# Shaping a minibinder for an ArsR/SmtB transcription factor

The starting design is a helical minibinder of 69 residues, and the prediction cannot say with confidence how it sits on its target, an ArsR/SmtB family metalloregulator transcription factor from Hymenobacter. All structures and outcomes here are computed rather than measured, so real binding may differ.

The target, possibly a single domain of the protein: MDALLAAKSASALSDRYRLNIVLALSQQESMPFADVQQLTGLSQPCVSHHLKILTDSGLVRTRKCGRCLSLTLNREAMGQFASFLVNLR

The starting design: SQEEEEEARQLFALAWELARWVLRERGEDESRPSIIRLALEIAEQIARRLGSERLVELIRKERRRRARQ

Every substitution is made in the binder. Each design is built from, and compared with, the best one so far, called the reference.

## Position 50 on the second helix

How does asparagine in place of Leu50 change affinity for the target? It probably raises it. The binder now takes a defined position, with Asn50 hydrogen bonding to the backbone of target Ala10 and Ser11 and resting against Ala10 and Ser14. An amide can pair with exposed backbone as leucine cannot, which may help settle the complex. This design becomes the reference.

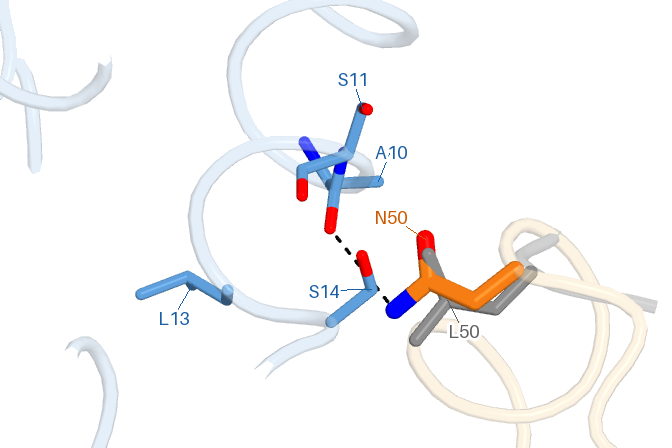
Asparagine (orange) in place of Leu50 (gray), with target Ala10, Ser11, Leu13 and Ser14 in blue. Each close-up shows one of several predicted models, with close polar atoms joined by dashes; only those that persist from model to model count as bonds in the text.

## The contact faces of the first and second helices

In the model, does alanine in place of Leu14, on the first helix, tighten or loosen the complex? It loosens it greatly. Leu14 lies against a hydrophobic patch formed by target Leu13, Val22 and Met78. Alanine's lone methyl group probably leaves that patch uncovered, and the binder has no reliable placement.

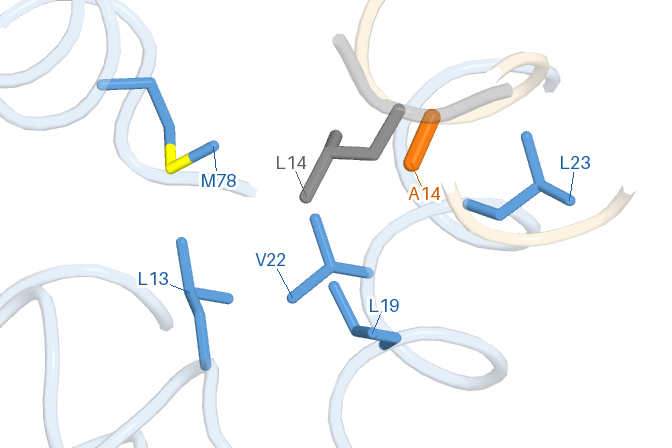
Alanine in place of Leu14, near target Leu13, Val22 and Met78.

Is a design with phenylalanine in place of Leu14 and threonine in place of Glu17 going to bind worse? Yes, much worse by prediction, with no clear binding position. In the reference, Glu17 only grazes target Leu23, Ser26 and Gln27. A rigid ring may fit Leu14's patch poorly, and threonine is less favorable in a helix, but the two effects cannot be separated.

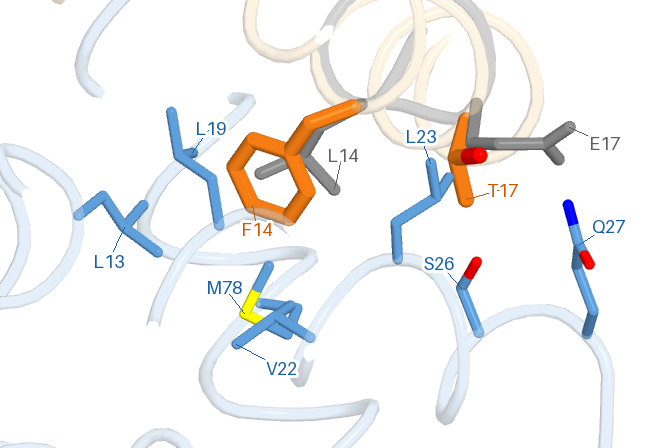
Phenylalanine in place of Leu14 and threonine in place of Glu17, with target Leu13, Val22, Leu23, Ser26, Gln27 and Met78.

Can you tell whether lysine in place of Ile46, on the second helix, damages the interface? Yes, binding likely suffers badly. Ile46 nestles against target Leu13, Phe81 and Leu85, whereas the lysine design finds no settled position. Burying a charge among those nonpolar side chains would be costly.

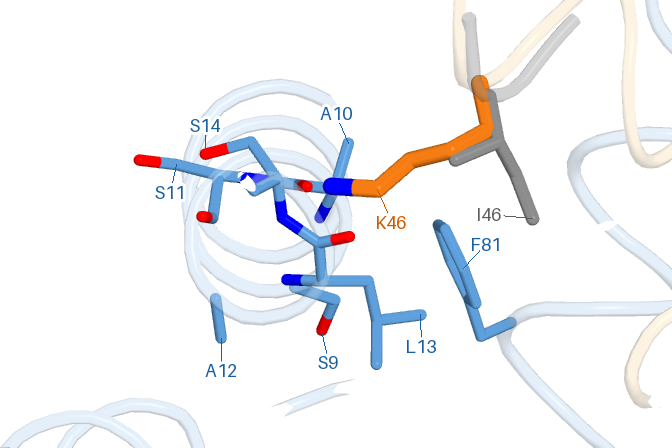
Lysine in place of Ile46, laid onto the reference's pose, with target Ala10, Leu13 and Phe81.

What do proline in place of Glu7 and leucine in place of Ala13 do to affinity? They probably lower it. On the first helix, Glu7 leans on target Arg16 and Ala13 on target Leu23, an arrangement that now becomes uncertain. Proline may disturb the helix, leucine may crowd a close contact, or both.

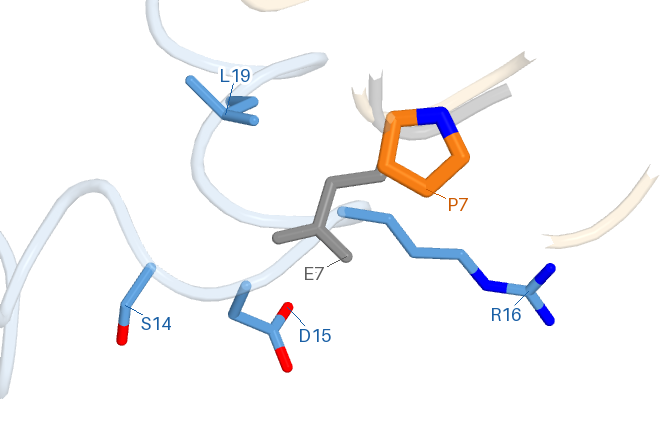
Proline in place of Glu7, with target Ser14, Asp15, Arg16 and Leu19.

Does phenylalanine in place of Leu11 tighten or loosen the modelled complex? It loosens it. Leu11, on the first helix, meets target Leu19, and with phenylalanine the binder no longer docks convincingly. This spot may suit a compact aliphatic side chain better than a broad ring.

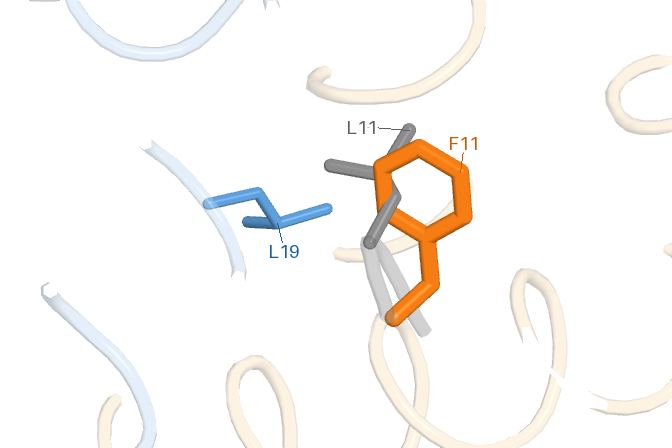
Phenylalanine in place of Leu11, beside target Leu19.

Will a design with lysine in place of Glu3 and methionine in place of Glu17 bind worse? Yes, that is the prediction. Glu3 touches target Arg16 in the reference, so lysine could bring like charges together, while methionine removes a charge at the rim near target Ser26. The binder's placement becomes doubtful, and either substitution could be responsible.

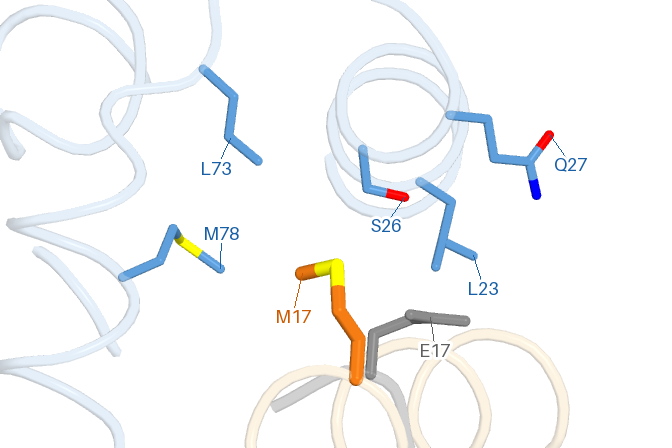
Methionine in place of Glu17, with target Leu23, Ser26 and Gln27.

Would you say that asparagine in place of Glu6 and tryptophan in place of Ala13 damage the interface? Yes, binding likely suffers, and no dependable complex emerges. Glu6 only brushes target Arg16, while Ala13 sits against target Leu23. Bulk at position 13 is again a suspect, although both designs that enlarge it carry another substitution.

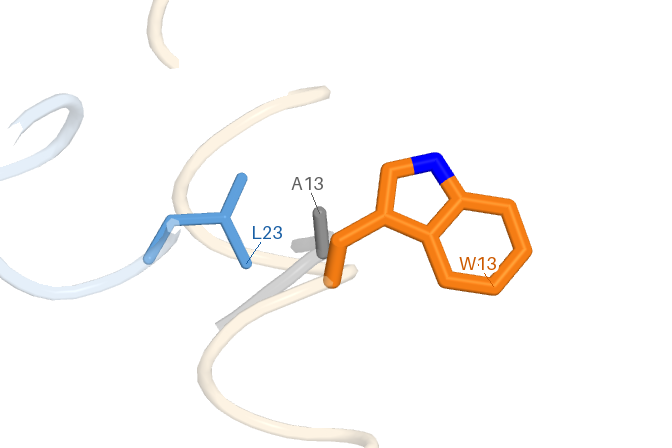
Tryptophan in place of Ala13, beside target Leu23.

How does asparagine in place of Ile42 affect affinity? It probably lowers it sharply. Ile42, one helical turn from binder Ile46, covers target Val86, and without it the model cannot place the binder with confidence. Valine's side chain offers an amide no hydrogen bonds, which may explain the loss. The reference still carries only the Asn50 substitution.

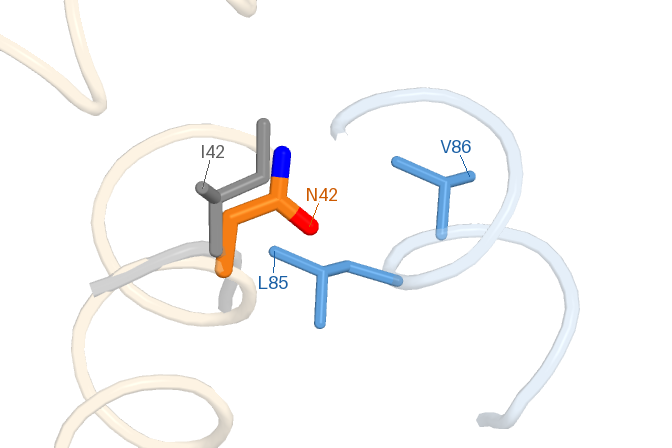
Asparagine in place of Ile42, laid onto the reference's pose, with target Leu85 and Val86.

## Along the first helix

In the model, does methionine in place of Leu18 tighten or loosen the complex? It tightens it greatly. Leu18 touches target Met78 and Ala82; methionine keeps both and also reaches target Phe81, plausibly because its unbranched chain is longer and more flexible. Neighbors adjust too: binder Gln10 gains target Leu23, binder Leu14 gains target Leu19, and binder Trp21 trades target Gly79 for Leu73. Met18 joins the reference.

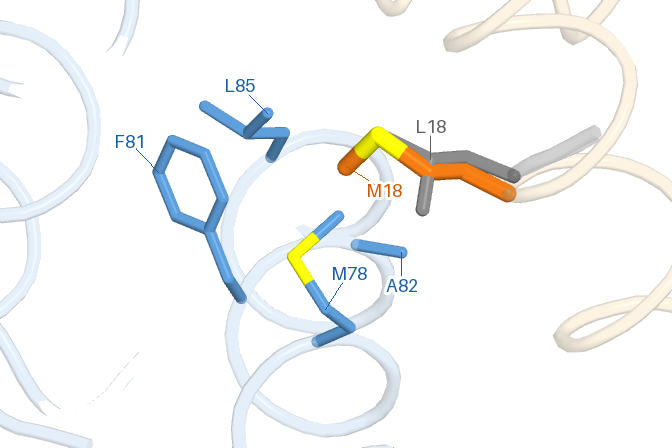
Methionine in place of Leu18, with target Met78, Phe81, Ala82 and Leu85.

On this new reference, is phenylalanine in place of Leu11 going to make binding worse? Yes, far worse in the prediction. This time the binder stays docked, and the ring meets target Leu19 as leucine does. The contacts alone do not explain the loss.

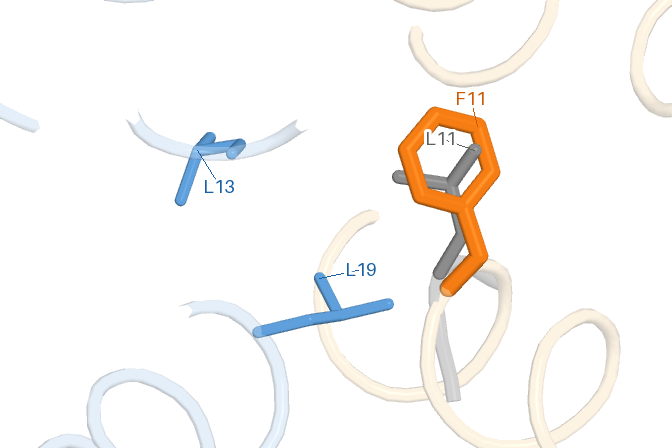
Phenylalanine in place of Leu11, with target Leu13 and Leu19.

Can you tell whether methionine in place of Trp21 harms the interface? No, it likely benefits binding. Tryptophan spans target Ser26, Leu73 and Met78, whereas methionine touches only Met78, and binder Leu14 loses its own contact with that target residue. Losing contacts does not account for a gain, though a slimmer side chain may be easier to accommodate. Met21 is carried forward.

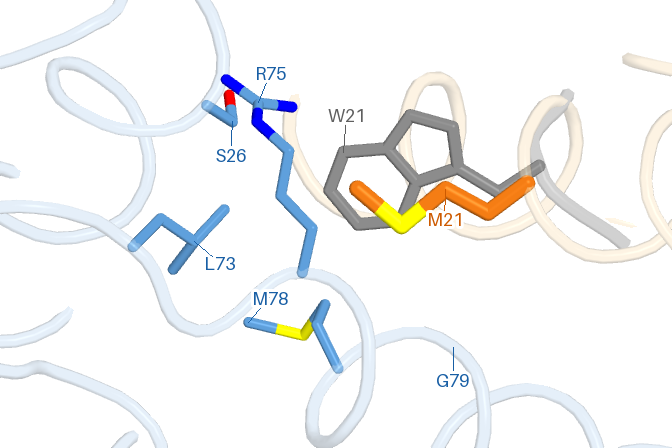
Methionine in place of Trp21, with target Ser26, Leu73 and Met78.

## Around the target's N-terminal region

How does leucine in place of Asn50, restoring the starting residue, change affinity? It probably lowers it a great deal. Leucine keeps the contact with target Ser14 but cannot hydrogen bond to the backbone of target Ala10 and Ser11. Binder Gln10 also loses target Leu19, and binder Ile46 loses target Leu13, suggesting a wider shift in the fit. Asn50 stays.

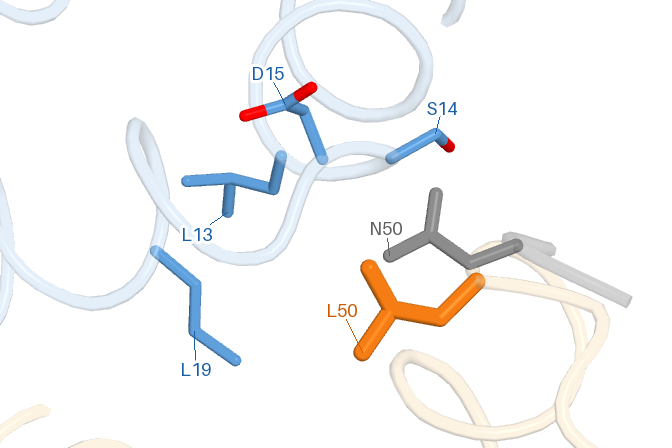
Leucine in place of Asn50, with the old binder laid onto the new pose near target Leu13, Ser14, Asp15 and Leu19.

Does glutamine in place of Glu3 tighten or loosen the complex? Neither; the modelled complex holds about as well. In the current reference, Glu3 forms a salt bridge with target Arg16, and neutral glutamine simply rests against that arginine. This charge pair near the helix's tip seems to contribute little, and the reference is unchanged.

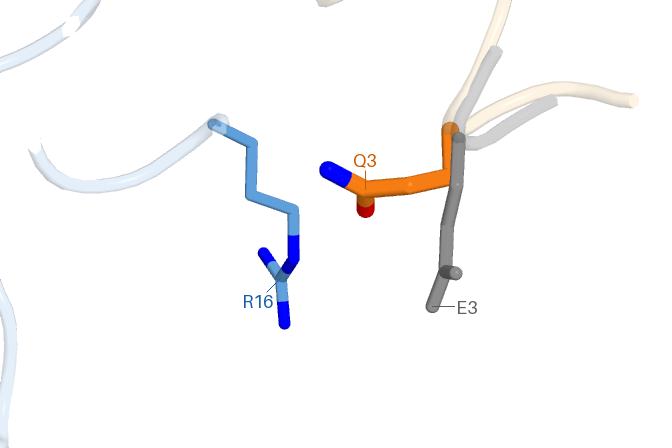
Glutamine in place of Glu3, beside target Arg16.

Is a design with tryptophan in place of Glu3 and isoleucine in place of Asn50 going to bind worse? No, it is predicted to bind about equally. Trp3 lies against target Arg16 without a salt bridge, and Ile50 touches target Leu13 and Ser14 without the backbone hydrogen bonds. New packing at either site may compensate, so those bonds do not appear indispensable, despite leucine's poor showing. The reference keeps Glu3 and Asn50.

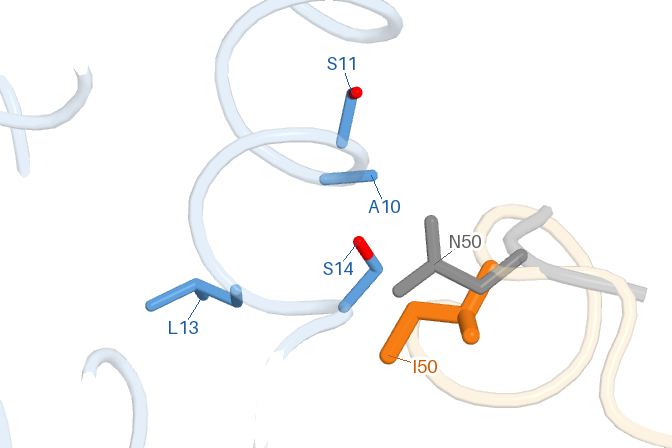
Isoleucine in place of Asn50, with target Ala10, Ser11, Leu13 and Ser14.

Would you say that leucine in place of Gln10 and glutamate in place of Arg60 damage the interface? No, they likely benefit binding. Gln10, on the first helix, touches target Leu19 and Leu23 and hydrogen bonds to target Asn20; leucine instead lies against target Arg16, Leu19 and Asn20. Position 60, on the third helix, makes no lasting target contact with either side chain. Leucine may extend the hydrophobic face, but the charge reversal could also matter, so neither earns the credit alone. Both are kept.

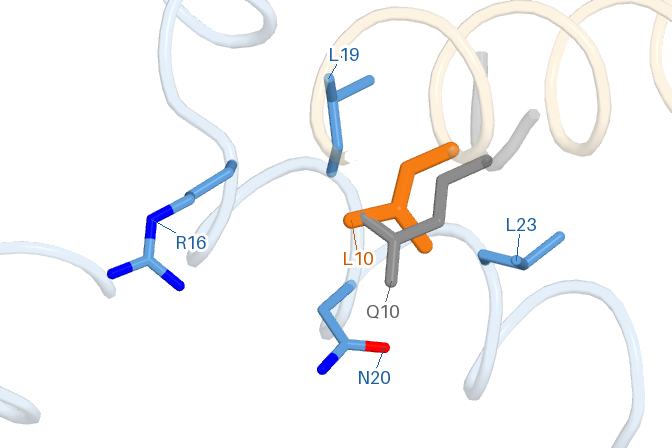
Leucine in place of Gln10, with target Arg16, Leu19, Asn20 and Leu23.

## The whole interface

That last design is the best overall, carrying Leu10, Met18, Met21, Asn50 and Glu60. It has a confidently modelled interface and is predicted to bind far better than the starting design.

Its sequence: SQEEEEEARLLFALAWEMARMVLRERGEDESRPSIIRLALEIAEQIARRNGSERLVELIEKERRRRARQ

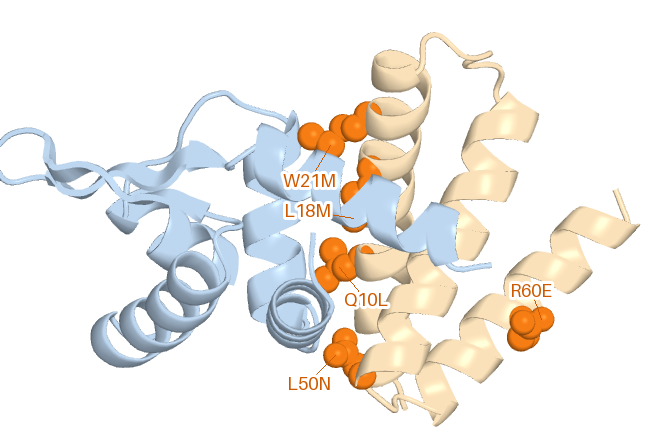
The final complex, with the target pale blue, the binder pale orange and the side chains that differ from the start as orange spheres.

The predictions favor a hydrophobic face shared between two helices. On the first, they favor leucine at 11 against target Leu19, leucine at 14 against target Leu13, Val22 and Leu23, and flexible methionines at 18 and 21 around target Met78, with Met18 reaching target Phe81. Leucine at 10 is favored in company with glutamate at 60. On the second helix, they favor isoleucine at 42 against target Val86 and at 46 against target Leu13, Phe81 and Leu85.

At the edges, asparagine at 50 suits the backbone of target Ala10 and Ser11, although isoleucine is tolerated alongside tryptophan at 3. Binder Glu3, Glu6 and Glu7 gather around target Arg16, but the charge at 3 appears optional.

The predictions argue against lysine at 46, asparagine at 42, alanine at 14, phenylalanine at 11 and leucine at 50. More tentatively, because these appear only in paired substitutions, they discourage bulk at 13, a ring at 14, proline at 7 and a positive charge facing target Arg16.